# Editing a minibinder against a bacterial PIN domain

The starting design is a 66-residue helical minibinder: SIKRAVFDAAGEAGPAMQRVIFDAISTLLDMRDNGASPDELQEVLDEYREKFREAREEDERERARQ

Its target is a bacterial PIN domain-containing protein: MKNTLVDAGPLIALFDKDDIYHKQMLEFLKSYNCHLYTTWPVITETLYVLSFSTEVQLDFLSWLDRGGLRVLNFDQNILKRVIDLTKKYNDLAADFADASLVAVAEREDIKDIVSIDSDFNLYQTKKGTFLNNIFISS

A model of the two together, with the target as the first chain:
Amino acid sequence: MKNTLVDAGPLIALFDKDDIYHKQMLEFLKSYNCHLYTTWPVITETLYVLSFSTEVQLDFLSWLDRGGLRVLNFDQNILKRVIDLTKKYNDLAADFADASLVAVAEREDIKDIVSIDSDFNLYQTKKGTFLNNIFISS
Amino acid sequence: SIKRAVFDAAGEAGPAMQRVIFDAISTLLDMRDNGASPDELQEVLDEYREKFREAREEDERERARQ
Repeated sequence: MKNTLVDAGPLIALFDKDDIYHKQMLEFLKSYNCHLYTTWPVITETLYVLSFSTEVQLDFLSWLDRGGLRVLNFDQNILKRVIDLTKKYNDLAADFADASLVAVAEREDIKDIVSIDSDFNLYQTKKGTFLNNIFISS
Repeated sequence: SIKRAVFDAAGEAGPAMQRVIFDAISTLLDMRDNGASPDELQEVLDEYREKFREAREEDERERARQ
């Protein structure tokens, strides 16, 4: 069973029926066999974008409550790593959620991510590798 | 909402259950967009209960193997 990170874009697409990737993301998750992981910065970003509707936010939170996503722990070591990543990639306008995903991917040795944003190909891990975006490349 | 009705019917969203959850959501949303009544939507959701049970059992077997 693969462990897979998920970014805010896919979560927004799943829960906002007007998102241009809504149908494609539903089809992807209907057939993909994995455990989905994320971070609280990603959850917060998702809720901010879904703030147009409390009902949609509750749909997302209900899914989270049922275990649709596992939220990886964000401790002091992750914060230190996020600081380093932000310094290194500041010219790419890296945001806190993106950095949090790279940091936890390194800690957990997770290689795959579901993302609509292809900029993850630009974030090099400590091992010199890149997260593999399985949504866009598949 | 349709999504919350599916989440409530499915319960814990392990990997096999997750696939059935989003299949049910996709099906029910398409039916609603094509004019299905709440009773028709509930009927189809009820048909998914066997698939939810099978997926729950599959997820339980996978957890036991880990």

The binder's first helix sets Phe7 against target Phe15 and Trp63, while its Arg4 and Asp8 pair with opposite charges nearby. A loop passes target Arg66, and the second helix rests Phe22 among target Leu14, Leu26, Leu29 and Trp63.

All structures and binding changes here come from computation, not experiment. Each candidate edits the current lead, initially the starting design.

## Asp8Trp

What does tryptophan do at this first-helix position?

Result: The predicted effect is negative. Asp8 forms a salt bridge with target Arg66 that tryptophan cannot, and the candidate has no reliable placement.

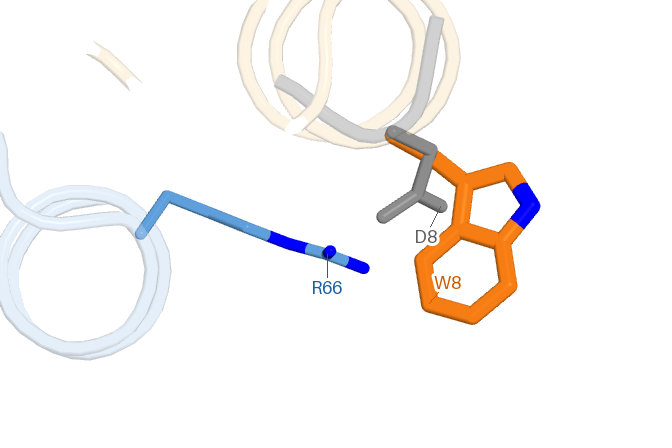
Asp8Trp beside target Arg66, with the old side chain gray, the new one orange and target residues blue. Throughout, dashed lines are the polar contacts of just the one model drawn; some don't hold up in repeat predictions, and the text doesn't count them.

## Gly11Gln

What happens when this loop glycine becomes glutamine?

Result: The modelled interaction gets much weaker. Gly11 only grazes target Arg66, so its contacts do not explain why the candidate's placement becomes uncertain.

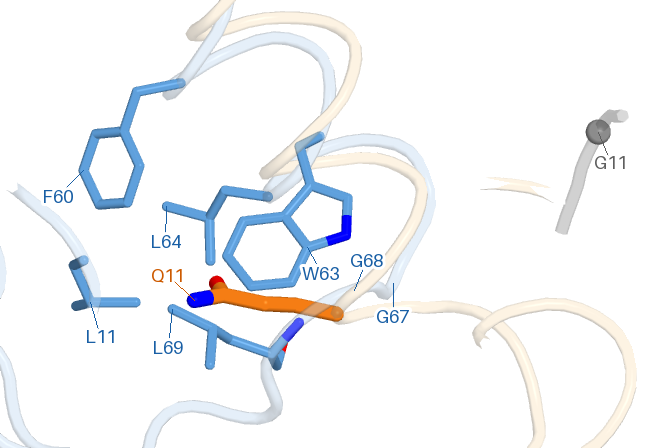
Gly11Gln overlaid on the earlier pose, with target Trp63, Gly67 and Gly68.

## Arg19Leu

How does leucine compare with arginine on the second helix?

Result: It is predicted to impair binding severely. Arg19 lies along target Lys30 and Ser31 and hydrogen-bonds to Asn33. No dependable pose emerges with leucine, perhaps because it lacks that polar reach.

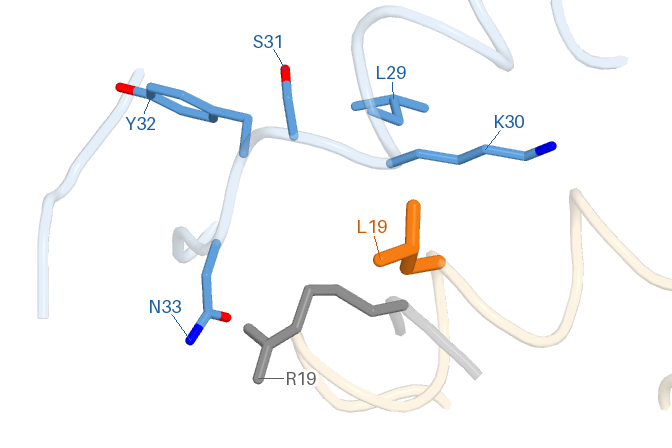
Arg19Leu with target Lys30, Ser31 and Asn33.

## Phe7Asn and Arg19Val

What follows from editing both helices together?

Result: The predicted effect is strongly negative. Both the ring against target Trp63 and the hydrogen-bond donor to Asn33 are removed, and placement is uncertain. Neither edit can be singled out.

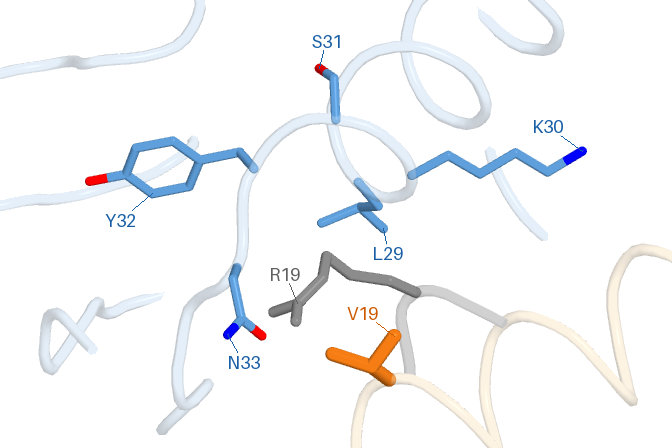
Arg19Val with target Lys30 and Asn33.

## Phe7Leu and Gln66Val

What about leucine at 7, with valine at the binder's end?

Result: Predicted binding is about the same. Leu7 keeps target Ser62 and Trp63 but gives up Phe15 and Asp59, while Val66 loses a faint touch on target His35. Neither edit is kept.

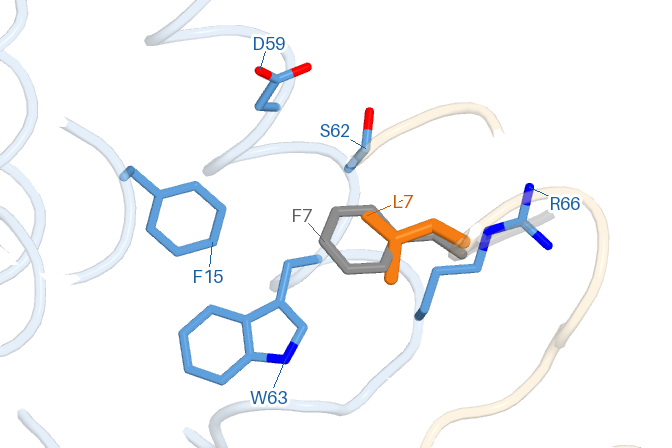
Phe7Leu with target Phe15, Ser62 and Trp63.

## Gln18Ile

How does a nonpolar side chain fare at this second-helix site?

Result: The predicted effect is neutral. Isoleucine loses glutamine's hydrogen bonds to target Trp63 and the Gly68 backbone, but still touches Gly68. Gains elsewhere, including a salt bridge from Lys3 to target Asp59, may compensate. The current lead stays.

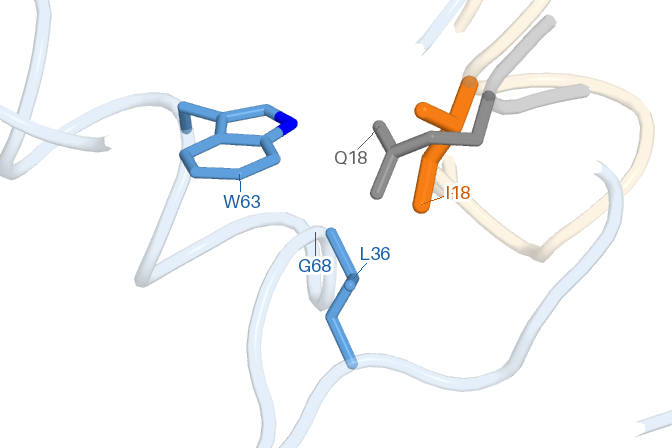
Gln18Ile with target Leu36, Trp63 and Gly68.

## Arg32Trp

What does tryptophan do late in the second helix?

Result: The modelled interaction weakens sharply. Arg32 merely brushes target Lys17, which leaves the loss of a reliable pose unexplained.

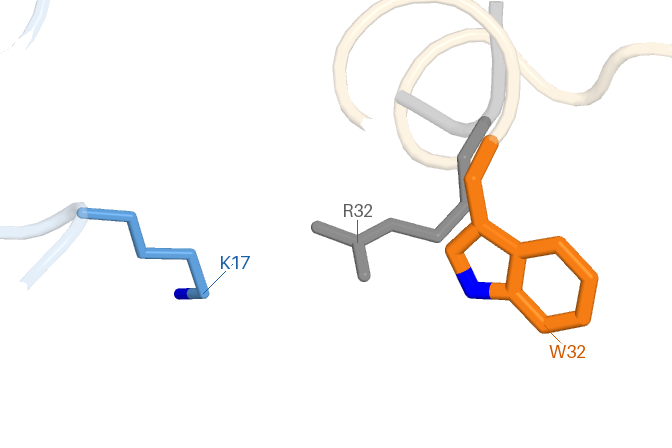
Arg32Trp overlaid on the earlier pose, with target Lys17.

## Gln18Asn

What if the amide at 18 is one carbon shorter?

Result: The edit is predicted to improve binding greatly. Asn18 keeps the hydrogen bonds to target Trp63 and Gly68. The binder backbone at 7 and 11 now bonds to target Arg66, and Lys3 gains a salt bridge to Asp59. The shorter amide may let the neighbouring loop settle more snugly. This candidate becomes the current lead.

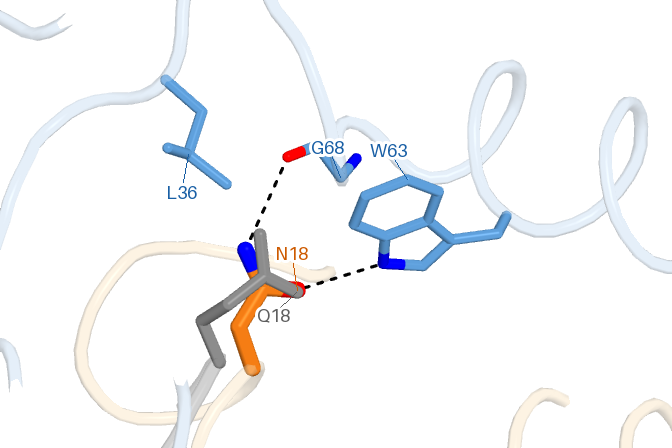
Gln18Asn with target Leu36, Trp63 and Gly68.

## Phe7Ala

What comes of trimming this ring to a methyl group?

Result: A large negative effect is predicted. Ala7 retains the backbone bond to target Arg66 but loses the packing against Phe15, Asp59, Ser62, Trp63 and Arg66. Other contacts near the binder's start also disappear, suggesting that bulk here steadies the helix.

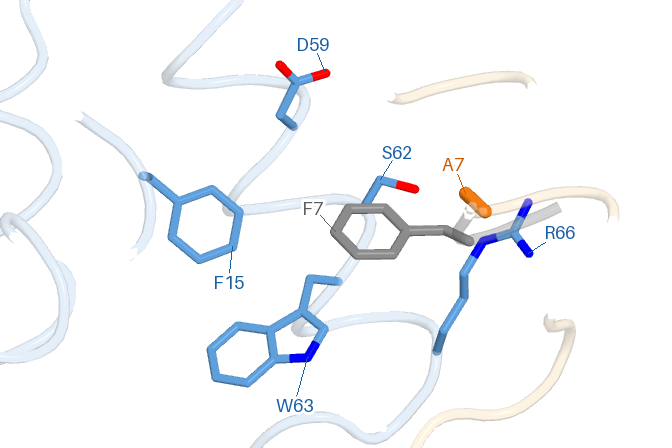
Phe7Ala with target Phe15, Trp63 and Arg66.

## Asp23Glu and Asp33Ser

How do these second-helix edits fare together?

Result: The modelled interaction hardly changes. Glu23 loses aspartate's salt bridge to target Lys30, and position 33 has no lasting contact either way. That bridge seems dispensable, and the current lead stands.

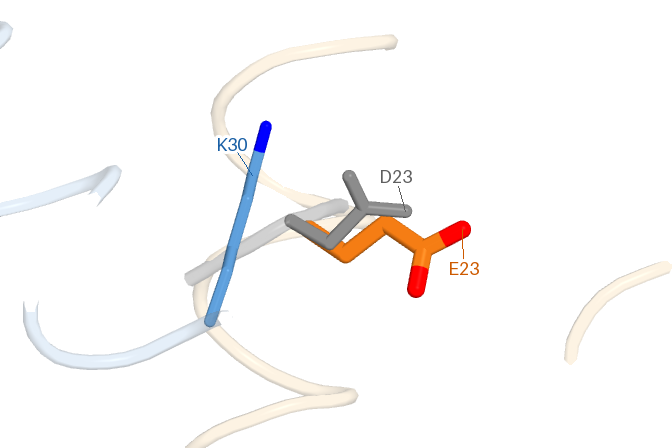
Asp23Glu with target Lys30.

## Glu62Leu

What does removing this third-helix charge do?

Result: Predicted binding stays level. Both side chains rest against target Met1, so the charge appears unimportant. The edit is not kept.

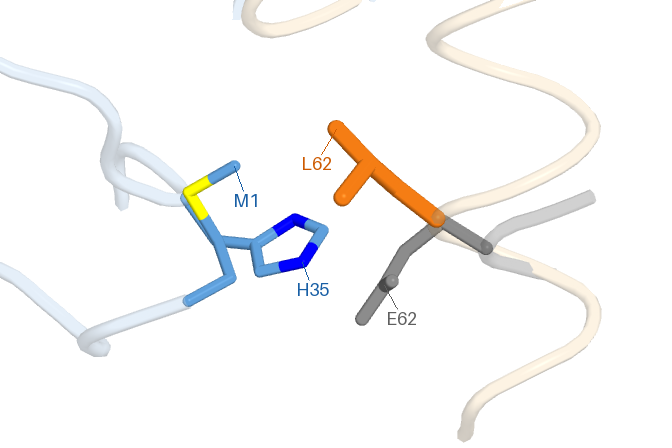
Glu62Leu with target Met1 and His35.

## Gly11Asp

How does aspartate fare in the loop?

Result: The predicted effect is negligible. Asp11 keeps the backbone bond to target Arg66 and adds a salt bridge to it, yet does not displace the current lead. Glycine is evidently not essential here. The contrast with glutamine could reflect charge, length or the presence of Asn18.

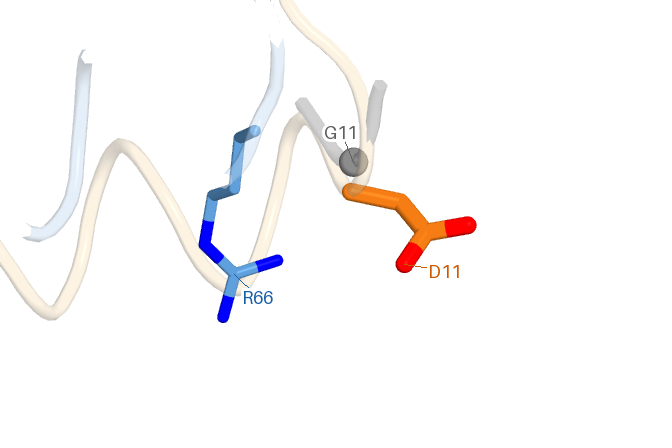
Gly11Asp with target Arg66.

## Phe7Leu and Glu12Gln

What happens when leucine at 7 accompanies glutamine in the loop?

Result: The modelled interaction gets stronger. Leu7 holds target Ser62, Trp63 and Arg66 while releasing Phe15 and Asp59, and position 12 only skims Arg66 before and after. These contacts do not explain the gain, and neither edit is isolated. Both enter the current lead.

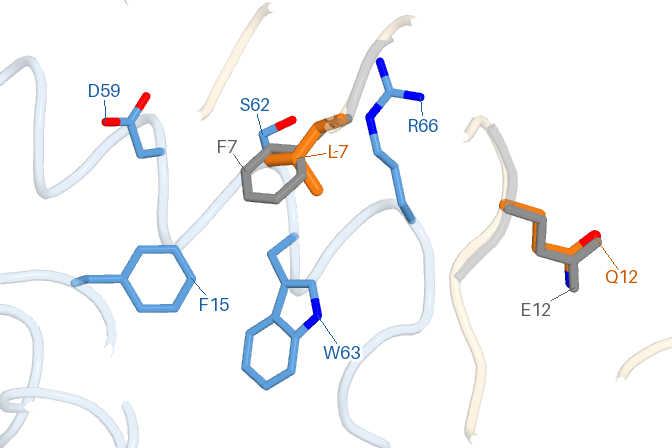
Phe7Leu and Glu12Gln with target Ser62, Trp63 and Arg66.

## Leu7Arg

What does a positive charge do at 7?

Result: It is predicted to impair binding greatly. Leucine sits against target Trp63 and Arg66, whereas arginine yields no trustworthy pose. A cation probably suits neither the nonpolar contact nor the neighbouring positive charge.

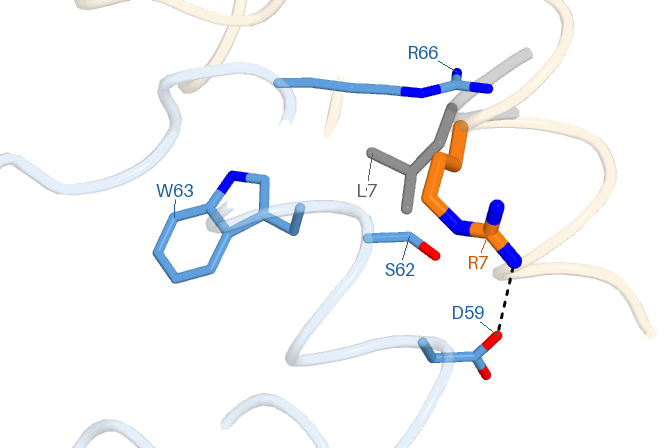
Leu7Arg with target Ser62, Trp63 and Arg66.

## Asn18Val and Arg19Tyr

What follows from replacing these adjacent residues?

Result: The predicted effect is strongly negative. The side chains that hydrogen-bond to target Trp63 and Gly68 and lean on Lys30 are replaced, and placement becomes uncertain. Since isoleucine is tolerated at 18 in the starting design, position 19 may matter considerably, though this pair cannot separate them.

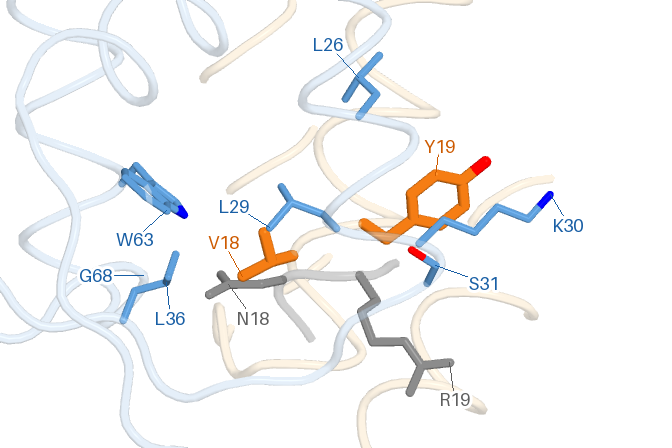
Asn18Val and Arg19Tyr with target Lys30, Trp63 and Gly68.

## Lys3Arg

How does arginine compare with lysine early in the first helix?

Result: The predicted effect is positive. Arg3 preserves lysine's contact with target Phe15 and salt bridge to Asp59, and adds a hydrogen bond to the Phe15 backbone. Its broad guanidinium group plausibly serves both partners at once. The edit joins the current lead.

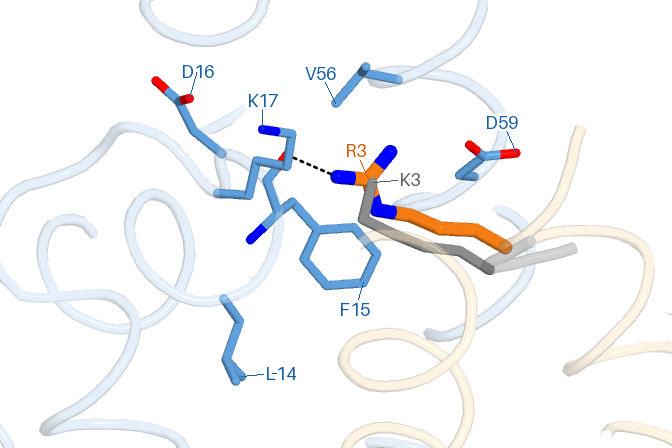
Lys3Arg with target Phe15 and Asp59.

## Leu29Ile

What does moving the branch point of binder Leu29 do?

Result: Modelled binding is essentially unchanged. Either isomer meets target Lys17 from the second helix, and leucine stays.

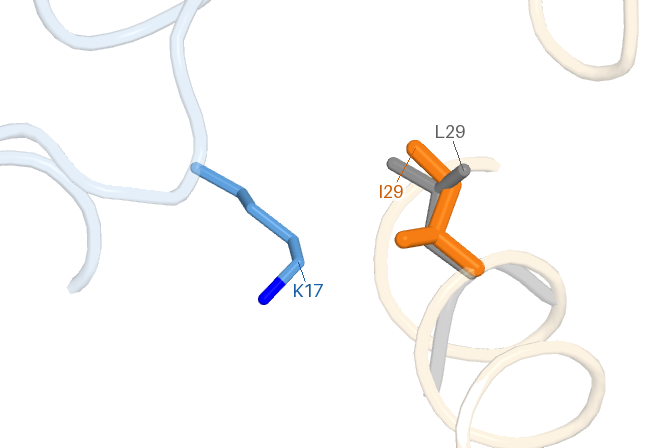
Leu29Ile with target Lys17.

## Arg19Glu and Phe22Leu

What about reversing the charge at 19 while shrinking 22?

Result: The modelled interaction gets far weaker. Glu19 touches target Lys30 but loses Leu29 and the bond to Asn33. Leu22 keeps target Leu14 and Leu26 but no longer reaches Phe15, Leu29 or Trp63. Either loss, or both, could be responsible.

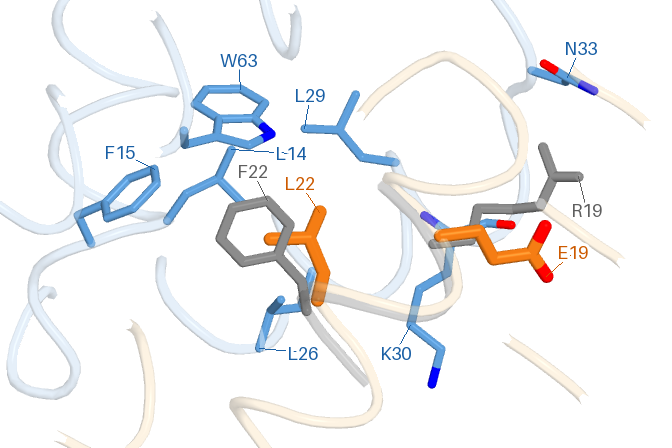
Arg19Glu and Phe22Leu with target Phe15, Leu29, Asn33 and Trp63.

## What this target wants from a binder

The best design carries Lys3Arg, Phe7Leu, Glu12Gln and Gln18Asn, has a confidently modelled interface, and is predicted to bind far better than the start: SIRRAVLDAAGQAGPAMNRVIFDAISTLLDMRDNGASPDELQEVLDEYREKFREAREEDERERARQ

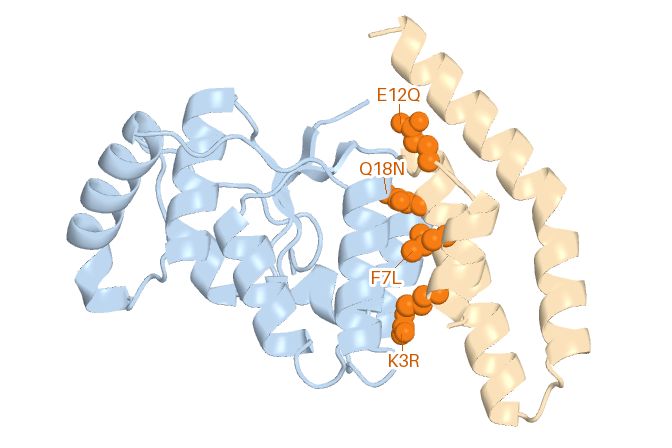
The final complex, with the target pale blue, the binder pale orange and the edited side chains as orange spheres.

The predictions favor nonpolar bulk around target Trp63: leucine or phenylalanine at binder position 7, and probably phenylalanine at 22, which is edited only in a pair. Around that patch they favor well-placed hydrogen bonds, from Asn18 to target Trp63 and Gly68, and from Arg3 to the target Phe15 backbone beside its salt bridge with Asp59. They also favor keeping Asp8 and the binder's loop backbone against target Arg66, and keeping Arg19, since every candidate replacing it fares much worse.

They argue against alanine or arginine at 7, tryptophan at 8 or 32, and glutamine at 11. The edits tried at binder positions 23, 29, 33 and 62 make little predicted difference, and an extra salt bridge, as at 11, need not strengthen modelled binding.